How can a small protein hold on to a site that mixes oily side chains with charged ones? The target, an anti-sigma regulatory factor from Methylopumilus, presents such a site, mostly on helices. Covering nonpolar surface is generally favorable, but polar groups stripped of water need new partners. The binder is a helical minibinder of 78 residues.

Target sequence: MGLNNMNALKINLTKNISDLTILVTKLEQFFQENNTPSISMPMTLILEELYTNTITHGASDGRDVFIEINLGIDKDELIMTYKDNGIPFNVLELPEPDLNASIENREVGGLGVHYVKALTDSVEYEYVEKHNVLKMKKKLSG

Starting binder sequence: MSLLERVDSAIAFVKDNGIANEEVMKALEELREKAEKGEPTEEALKKAFKAVKKAAQKSGGDKRKQLLYRMVIKMILR

In silico complex, binder last:
């Protein structure tokens, strides 16, 4: 594991929206401790979008849904894993977004994975052990 | 999170992702200054929103830039 000399963070969320407060607080602390506080807010907004997608779509068959987020920084590379036990769904296969809608239209959803693609260097999806797993990597020296 | 903190995040974001332009930076820096001094921010916030919206429109078919400008809006209006 490439995290021997770095802080690592694990966050567990349920469909209880108040859990997002925990996410915000822990990400702020994590990035501040790793001297990259400026990326905390963009990463938090991305994870909130992914969480919203999971709650909206991943529980449509009535199952209880749990989310596990793992972050690790090794040297100047952030590795971020978003894992949920929702209905199998490869979010990377979503169609390109319609960006013709007004930028102030707050009801335009489904942009979470597109923010990931715009802000990270790589993203991979797999369905393993009954979980959707999205793995994202971002170089921080830039 | 305070407005000052959100604006600082937005300024860093714009620079780090190569979407800075003169109008956006001027509006964000003015907003930052008013927030830091505790002055009314409503007019400066409107200017920042308009500058970012204009920059997004000028991005044309550059979908990455349009998404990044949408993120700036989410940051300052959070």
């Amino acid at each position: 594991m490439g995290l021997n000399n770095m802080n690592a963070l694990k966050i567990n969320l349920t469909k209880n929206i108040s859990d997002l407060t925990i996410l915000v607080t822990k990400l702020e602390q994590f990035f501040q401790e790793n001297n990259t506080p400026s990326i905390s807010m963009p990463m938090t907004l991305i994870l909130e979008e992914l969480y919203t997608n999971t709650i909206t779509h991943g529980a449509s068959d009535g199952r209880d849904v749990f989310i596990e987020i793992n972050l690790g920084i090794d040297k100047d590379e952030l590795i971020m894993t978003y894992k949920d036990n929702g209905i199998p769904f490869n979010v990377l296969e979503l169609p390109e977004p319609d960006l013709n809608a007004s930028i102030e239209n707050r009801e335009v959803g489904g942009l979470g994975v597109h923010y990931v693609k715009a802000l990270t260097d790589s993203v991979e999806y797999e369905y393993v052990e009954k979980h959707n797993v999205l793995k994202m990597k971002k170089k921080l020296s830039g | 999170m305070s407005l000052l903190e959100r604006v600082d995040s937005a300024i860093a974001f714009v620079k780090d992702n190569g979407i800075a332009n003169e109008e956006v930076m001027k509006a964000l820096e003015e907003l930052r200054e008013k927030a830091e001094k505790g002055e009314p921010t409503e007019e400066a916030l409107k200017k920042a929103f308009k500058a970012v919206k204009k920059a997004a429109q000028k991005s044309g078919g550059d979908k990455r830039k349009q998404l990044l400008y949408r993120m700036v809006i989410k940051m300052i209006l959070r």

All structures and outcomes here come from computer predictions, not measurements. Each round makes replacements in the reference, the best binder so far, which is initially the starting design.

## Round 1

Binder L67, on helix 4, rests against target L99, H114 and Y115. Could L67→I give a tighter hold?

Result: No, the predicted hold stays similar. Isoleucine keeps these neighbors and adds target A118, so either branching pattern seems to fit. The reference stays.

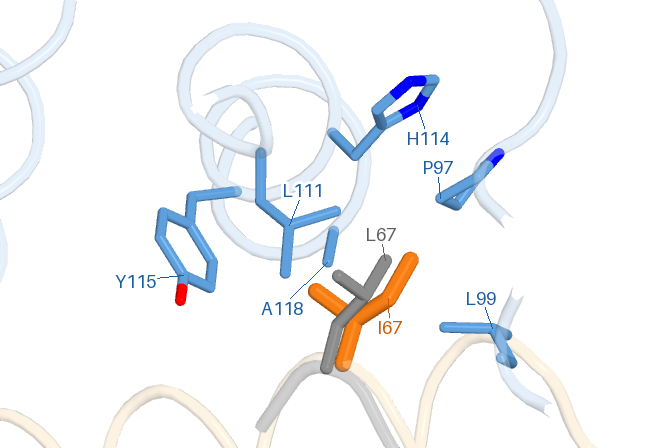
L67→I near target L99, H114, Y115 and A118, with the old side chain gray, the new one orange and target residues blue. Here and below, any dashes link polar atoms that lie close in one sampled model; the text goes by what most predictions agree on, which may be fewer bonds.

## Round 2

Binder M71, on helix 4, lies against target L45 and Y115. If M71→V were the only difference, would binding remain the same?

Result: No, predicted binding drops sharply. The variant cannot be placed reliably, but valine may be too short to reach these residues.

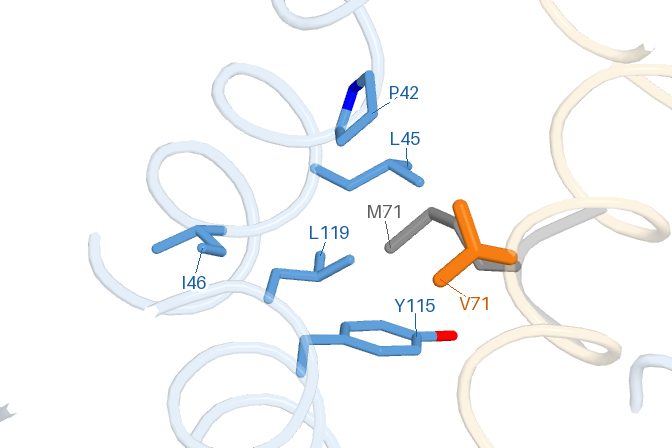
M71→V near target L45 and Y115.

## Round 3

Binder D16, on helix 1, grazes target S38, while binder L67 meets target L99, H114 and Y115. Is D16→A + L67→I an upgrade or a downgrade?

Result: Neither; a predicted sideways move that is not kept. A16 has no steady contact, and I67 again adds target A118. The aspartate appears dispensable here.

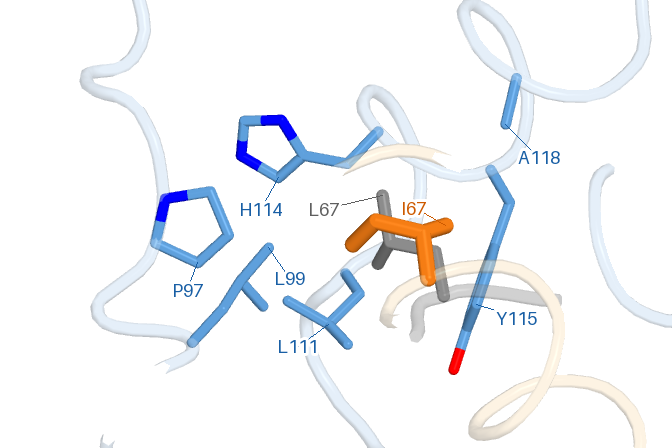
L67→I near target L99, H114, Y115 and A118.

## Round 4

M71→Y replaces the binder methionine touching target L45 and Y115. Is this variant at least as good as the reference?

Result: No, it is predicted to fall far short. Its placement is uncertain, though the ring's bulk or its polar hydroxyl may suit this oily patch poorly.

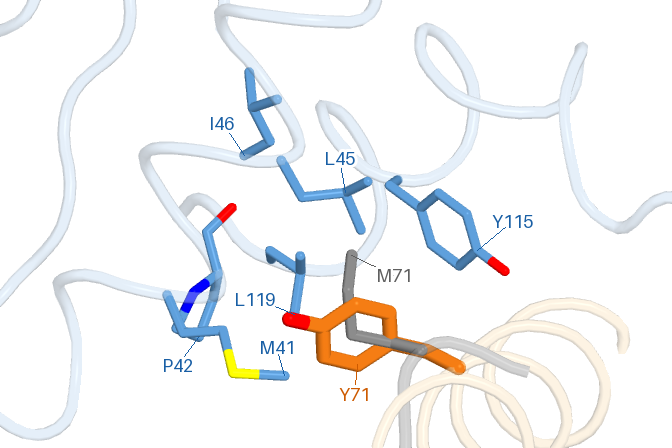
M71→Y near target P42, L45, I46 and Y115.

## Round 5

Binder Y69, on helix 4, only brushes target I103. Could Y69→R tighten the hold?

Result: No, the predicted hold is much looser, with no dependable bound arrangement. So light a contact does not explain this; tyrosine may support the binder's own fold.

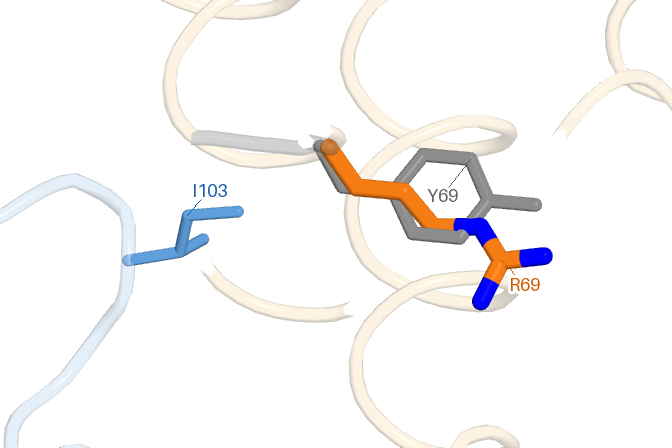
Y69→R near target I103, with the variant laid onto the reference's pose.

## Round 6

Binder F13, on helix 1, covers target P42 and L119. With F13→D alone, would binding remain the same?

Result: No, it is expected to decrease greatly. The new contacts are unresolved, but putting a charge against nonpolar residues is probably costly.

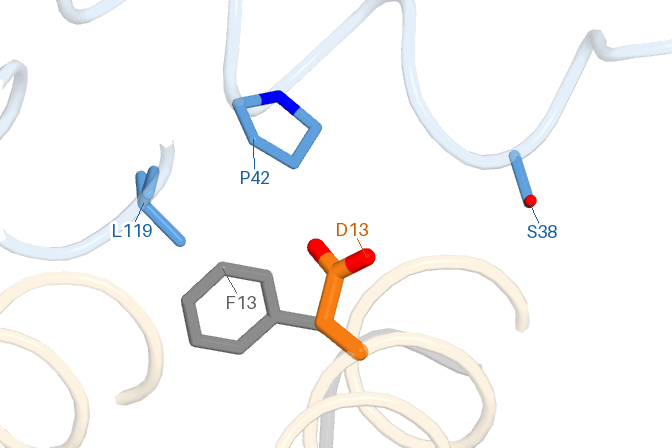
F13→D near target S38, P42 and L119, overlaid on the reference's pose.

## Round 7

F13→W enlarges the binder ring that meets target P42 and L119. Is it an upgrade or a downgrade?

Result: A large predicted downgrade. No trustworthy pose emerges; the space may be too tight for tryptophan's double ring.

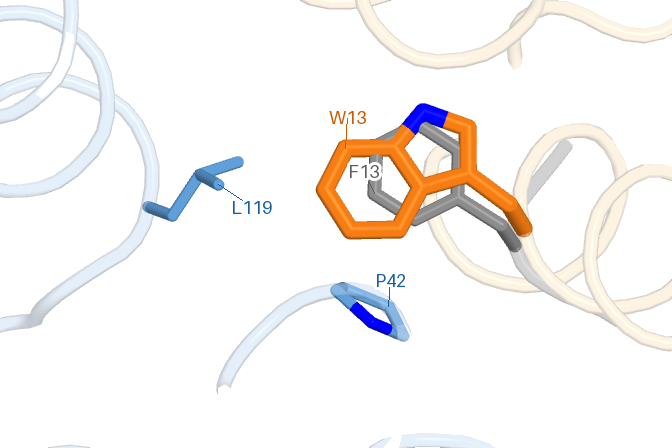
F13→W near target P42 and L119.

## Round 8

Binder L68, on helix 4, leans on target L119. Does L68→A at least match the reference?

Result: No, predicted binding falls short. The bound geometry is unclear, but alanine plausibly removes useful nonpolar packing.

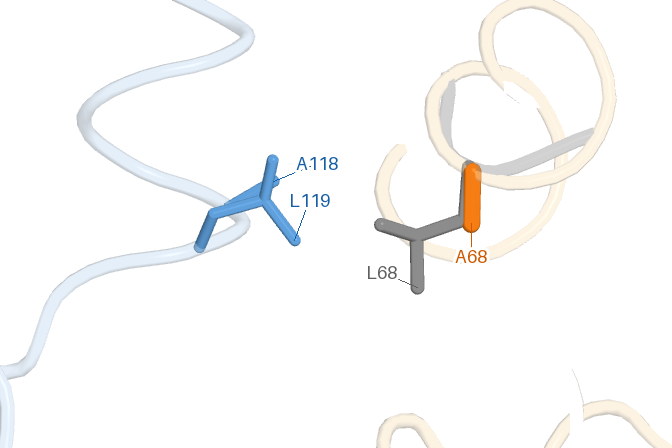
L68→A near target A118 and L119, overlaid on the reference's pose.

## Round 9

Binder S9, on helix 1, touches target M41, and binder L67 contacts target L99, H114 and Y115. Could S9→N + L67→I tighten the hold?

Result: No, the modelled hold stays similar, and the reference stands. N9 still meets target M41 and I67 adds target A118, while binder R6 leaves M41. Both replacements apparently preserve enough packing.

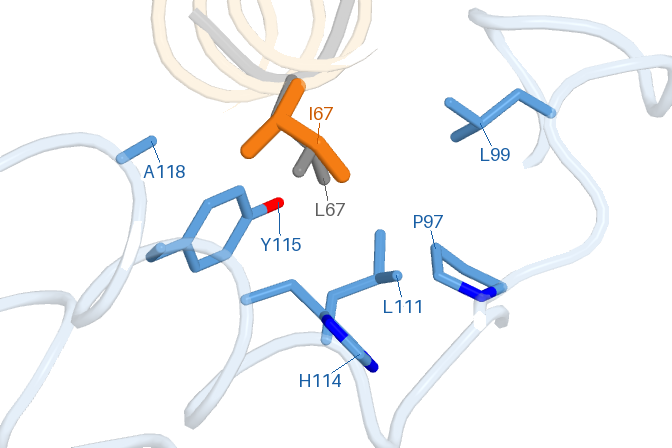
L67→I beside target L99, H114, Y115 and A118.

## Round 10

Binder R70, on helix 4, lies along target L99 and I103 and hydrogen-bonds to the target's A101 backbone. Binder M71 meets target L45 and Y115. Would R70→Y + M71→A leave binding unchanged?

Result: No, computed binding falls steeply, leaving no reliable pose. Losing the hydrogen bond, the methionine's bulk or both could be responsible.

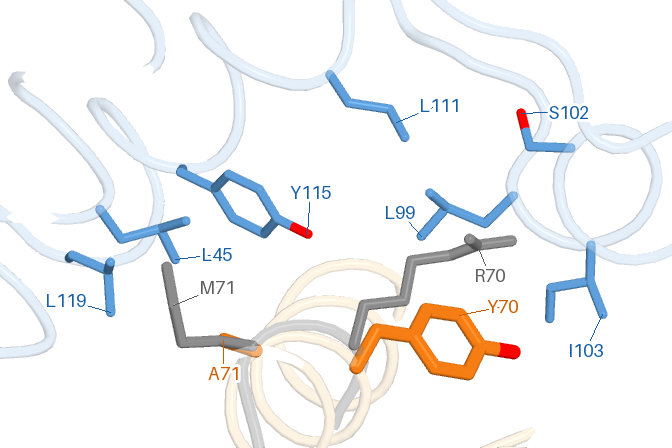
R70→Y + M71→A near target L45, L99, I103 and Y115.

## Round 11

Binder Q57, on helix 3, makes no steady target contact. Is Q57→K an upgrade or a downgrade?

Result: A predicted upgrade, and the new reference. K57 has no steady partner either, so contacts do not explain the gain. Longer-range attraction to the target's glutamates is one possibility.

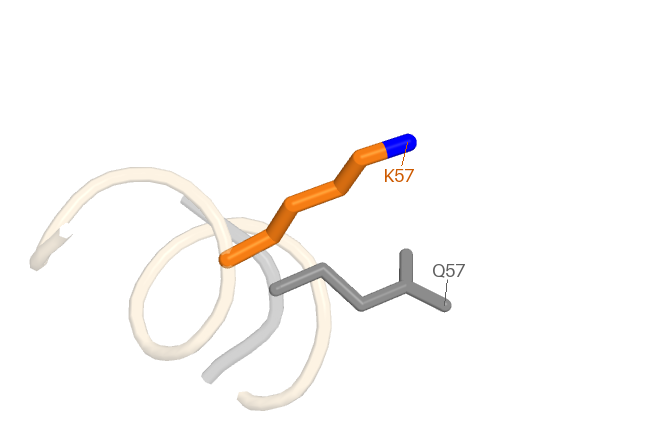
Q57→K, with no target residue close enough to draw.

## Round 12

Binder L77, at the end of helix 4, skims target E104 and R106. Does L77→N clear the bar set by the reference?

Result: Yes, it is predicted to surpass it and is carried forward. N77 hydrogen-bonds to the backbone of target N105. Binder F49 and K53 also engage N105, with K53 leaving target E104, and binder R70 gains a salt bridge to target E107. A small amide probably suits this polar stretch better than leucine.

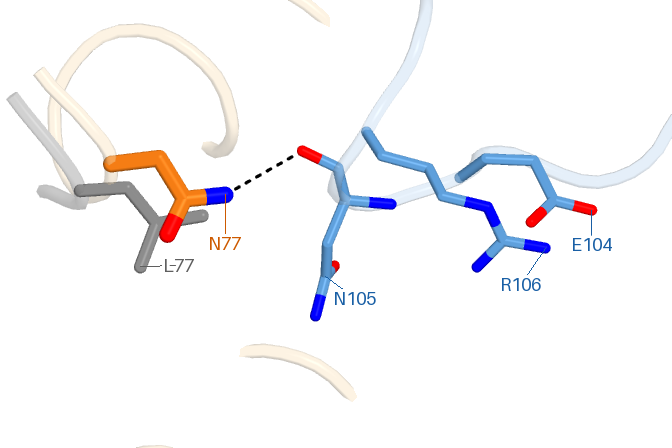
L77→N near target E104, N105 and R106.

## Round 13

Binder R64, on helix 4, touches target A118 and hydrogen-bonds to its backbone. Could R64→P give a tighter hold?

Result: No, a far looser one is predicted. Proline only grazes A118, and the hydrogen bond disappears, as do the links from binder F49 and K53 to target N105. Proline may also distort the helix.

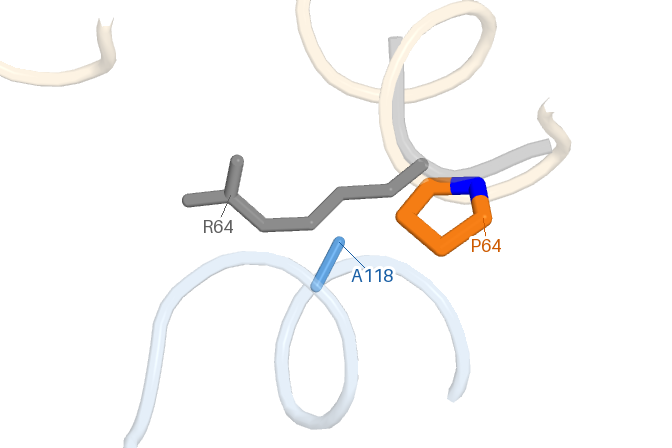
R64→P near target A118.

## Round 14

Binder R70 now contacts target L99, I103 and Y115, bonds to the A101 backbone and pairs with E107. With R70→L alone, would binding remain the same?

Result: Yes, predicted binding is about the same, so the reference stays. L70 meets target I103, V108 and Y115, and binder K57 reaches I103. This packing may offset the loss of arginine's polar bonds and of binder contacts with target N105, including N77's.

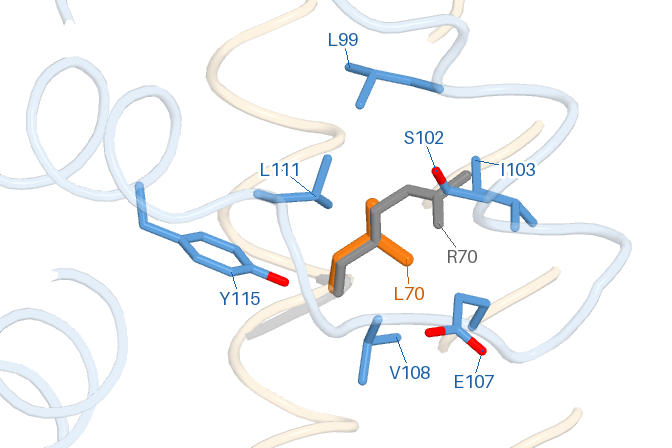
R70→L near target I103, E107, V108 and Y115.

## Round 15

Binder R70 has those same partners, including target I103 and E107, and binder M71 touches target L45 and Y115. Is R70→L + M71→F an upgrade or a downgrade?

Result: A predicted upgrade, and both replacements enter the reference. L70 rests on target I103 and Y115, while F71 spans target P42, L45, I46, Y115 and L119. Since R70→L alone is neutral, phenylalanine likely supplies the gain, at least alongside L70. It seems to fill an oily pocket that valine and alanine underfill and that may reject tyrosine's hydroxyl.

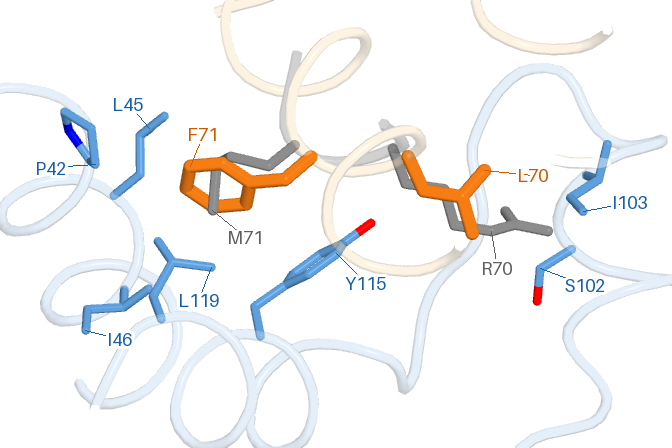
R70→L + M71→F near target P42, L45, I46, I103, Y115 and L119.

## Round 16

Binder F13 covers target P42 and L119, while binder L68 now just brushes target A118 and L119. Is F13→Y + L68→V at least as good as the reference?

Result: No, predicted binding falls far short. Both positions keep their contacts, and binder K57 leaving target I103 hardly explains the drop. Burying a hydroxyl or placing valine in a helix could each be costly.

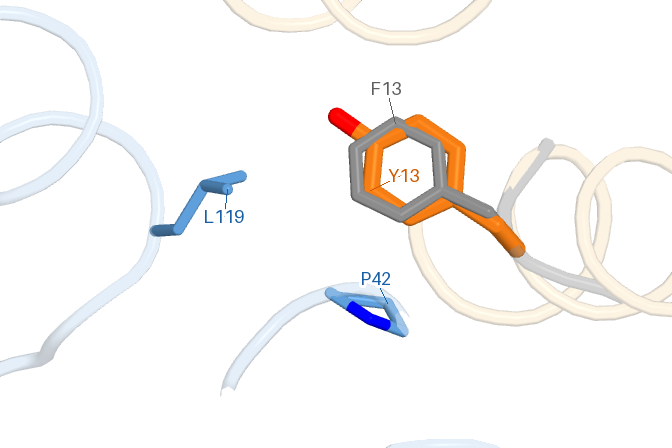
F13→Y near target P42 and L119.

## Round 17

Binder R64 still touches target A118 and bonds to its backbone. Could R64→V tighten the hold?

Result: No, the modelled hold is looser. Valine keeps touching A118, but its side chain cannot donate a hydrogen bond, which suggests that the bond matters.

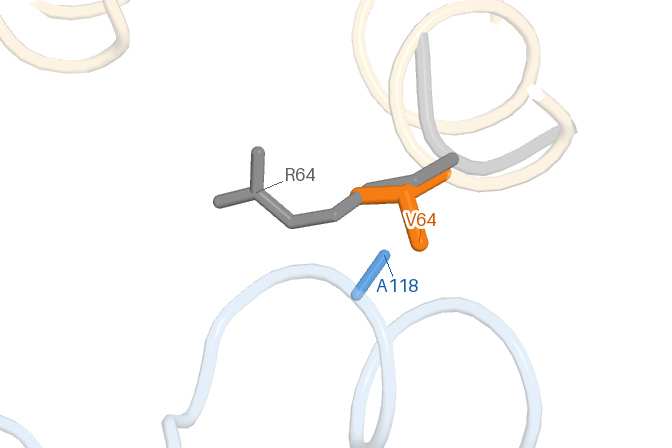
R64→V near target A118.

## Round 18

On binder helix 1, R6 meets target M41, and F13 meets target P42 and L119. Would R6→W + F13→Y leave binding unchanged?

Result: No, predicted binding decreases. W6 adds target L45 and Y13 keeps its neighbors, but binder M75 and R78 lose target M41. Crowding by tryptophan or the added hydroxyl might be the cause.

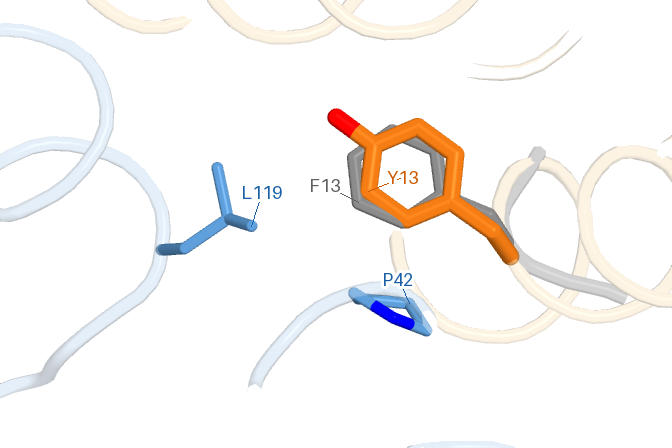
F13→Y beside target P42 and L119.

## Round 19

Binder K53, on helix 3, lightly contacts target I103 and R106, and binder R64 bonds to the backbone of target A118. Is K53→S + R64→F an upgrade or a downgrade?

Result: A large predicted downgrade. S53 keeps the light contacts, and F64 lies against A118 without the hydrogen bond. That loss may contribute, as may the reduced positive charge, but the replacements cannot be judged separately.

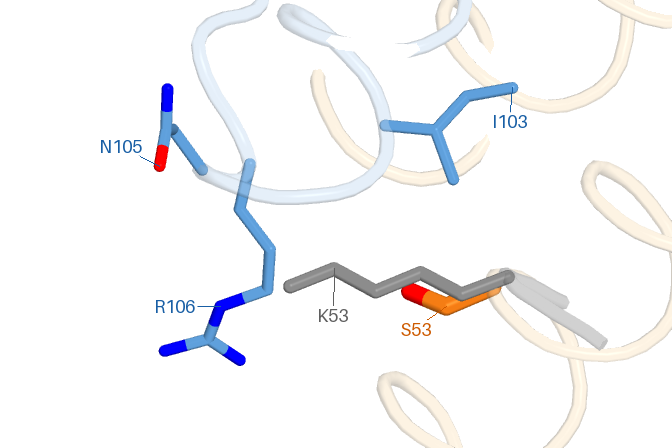
K53→S near target I103, N105 and R106.

## What the target wants

The best design comes from round 15 and carries Q57→K + R70→L + M71→F + L77→N. It is predicted to bind far better than the start, with a confidently modelled interface.

Final binder sequence: MSLLERVDSAIAFVKDNGIANEEVMKALEELREKAEKGEPTEEALKKAFKAVKKAAKKSGGDKRKQLLYLFVIKMINR

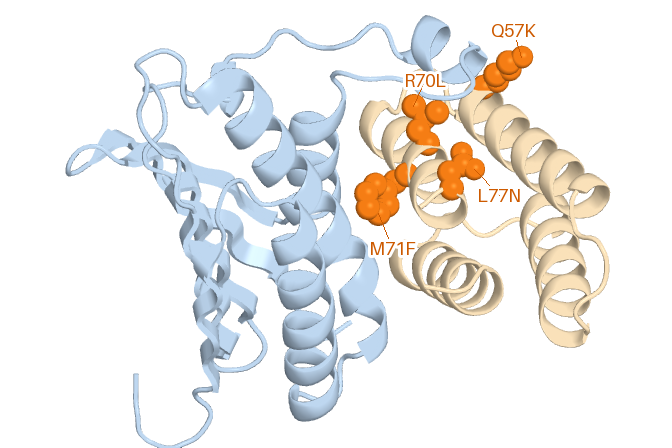
The final complex, with the target pale blue, the binder pale orange and side chains that differ from the start as orange spheres.

The predictions favor a nonpolar face on binder helix 4: phenylalanine at 71 in the pocket around target L45 and Y115, accompanied by leucine at 70, with leucine or isoleucine at 67. Phenylalanine at binder position 13 extends this cover over target P42 and L119.

Around that core, they favor binder R64 for its bond to the target's A118 backbone, lysine at 57 and asparagine at 77. Binder K74 and R78 form modelled salt bridges with target E49 and E48, respectively, though neither is varied.

In the binder, the predictions argue against small residues or tyrosine at 71, aspartate or tryptophan at 13, alanine at 68, arginine at 69 and nonpolar residues at 64. Tyrosine at 13 is also suspect, although it appears only alongside other replacements.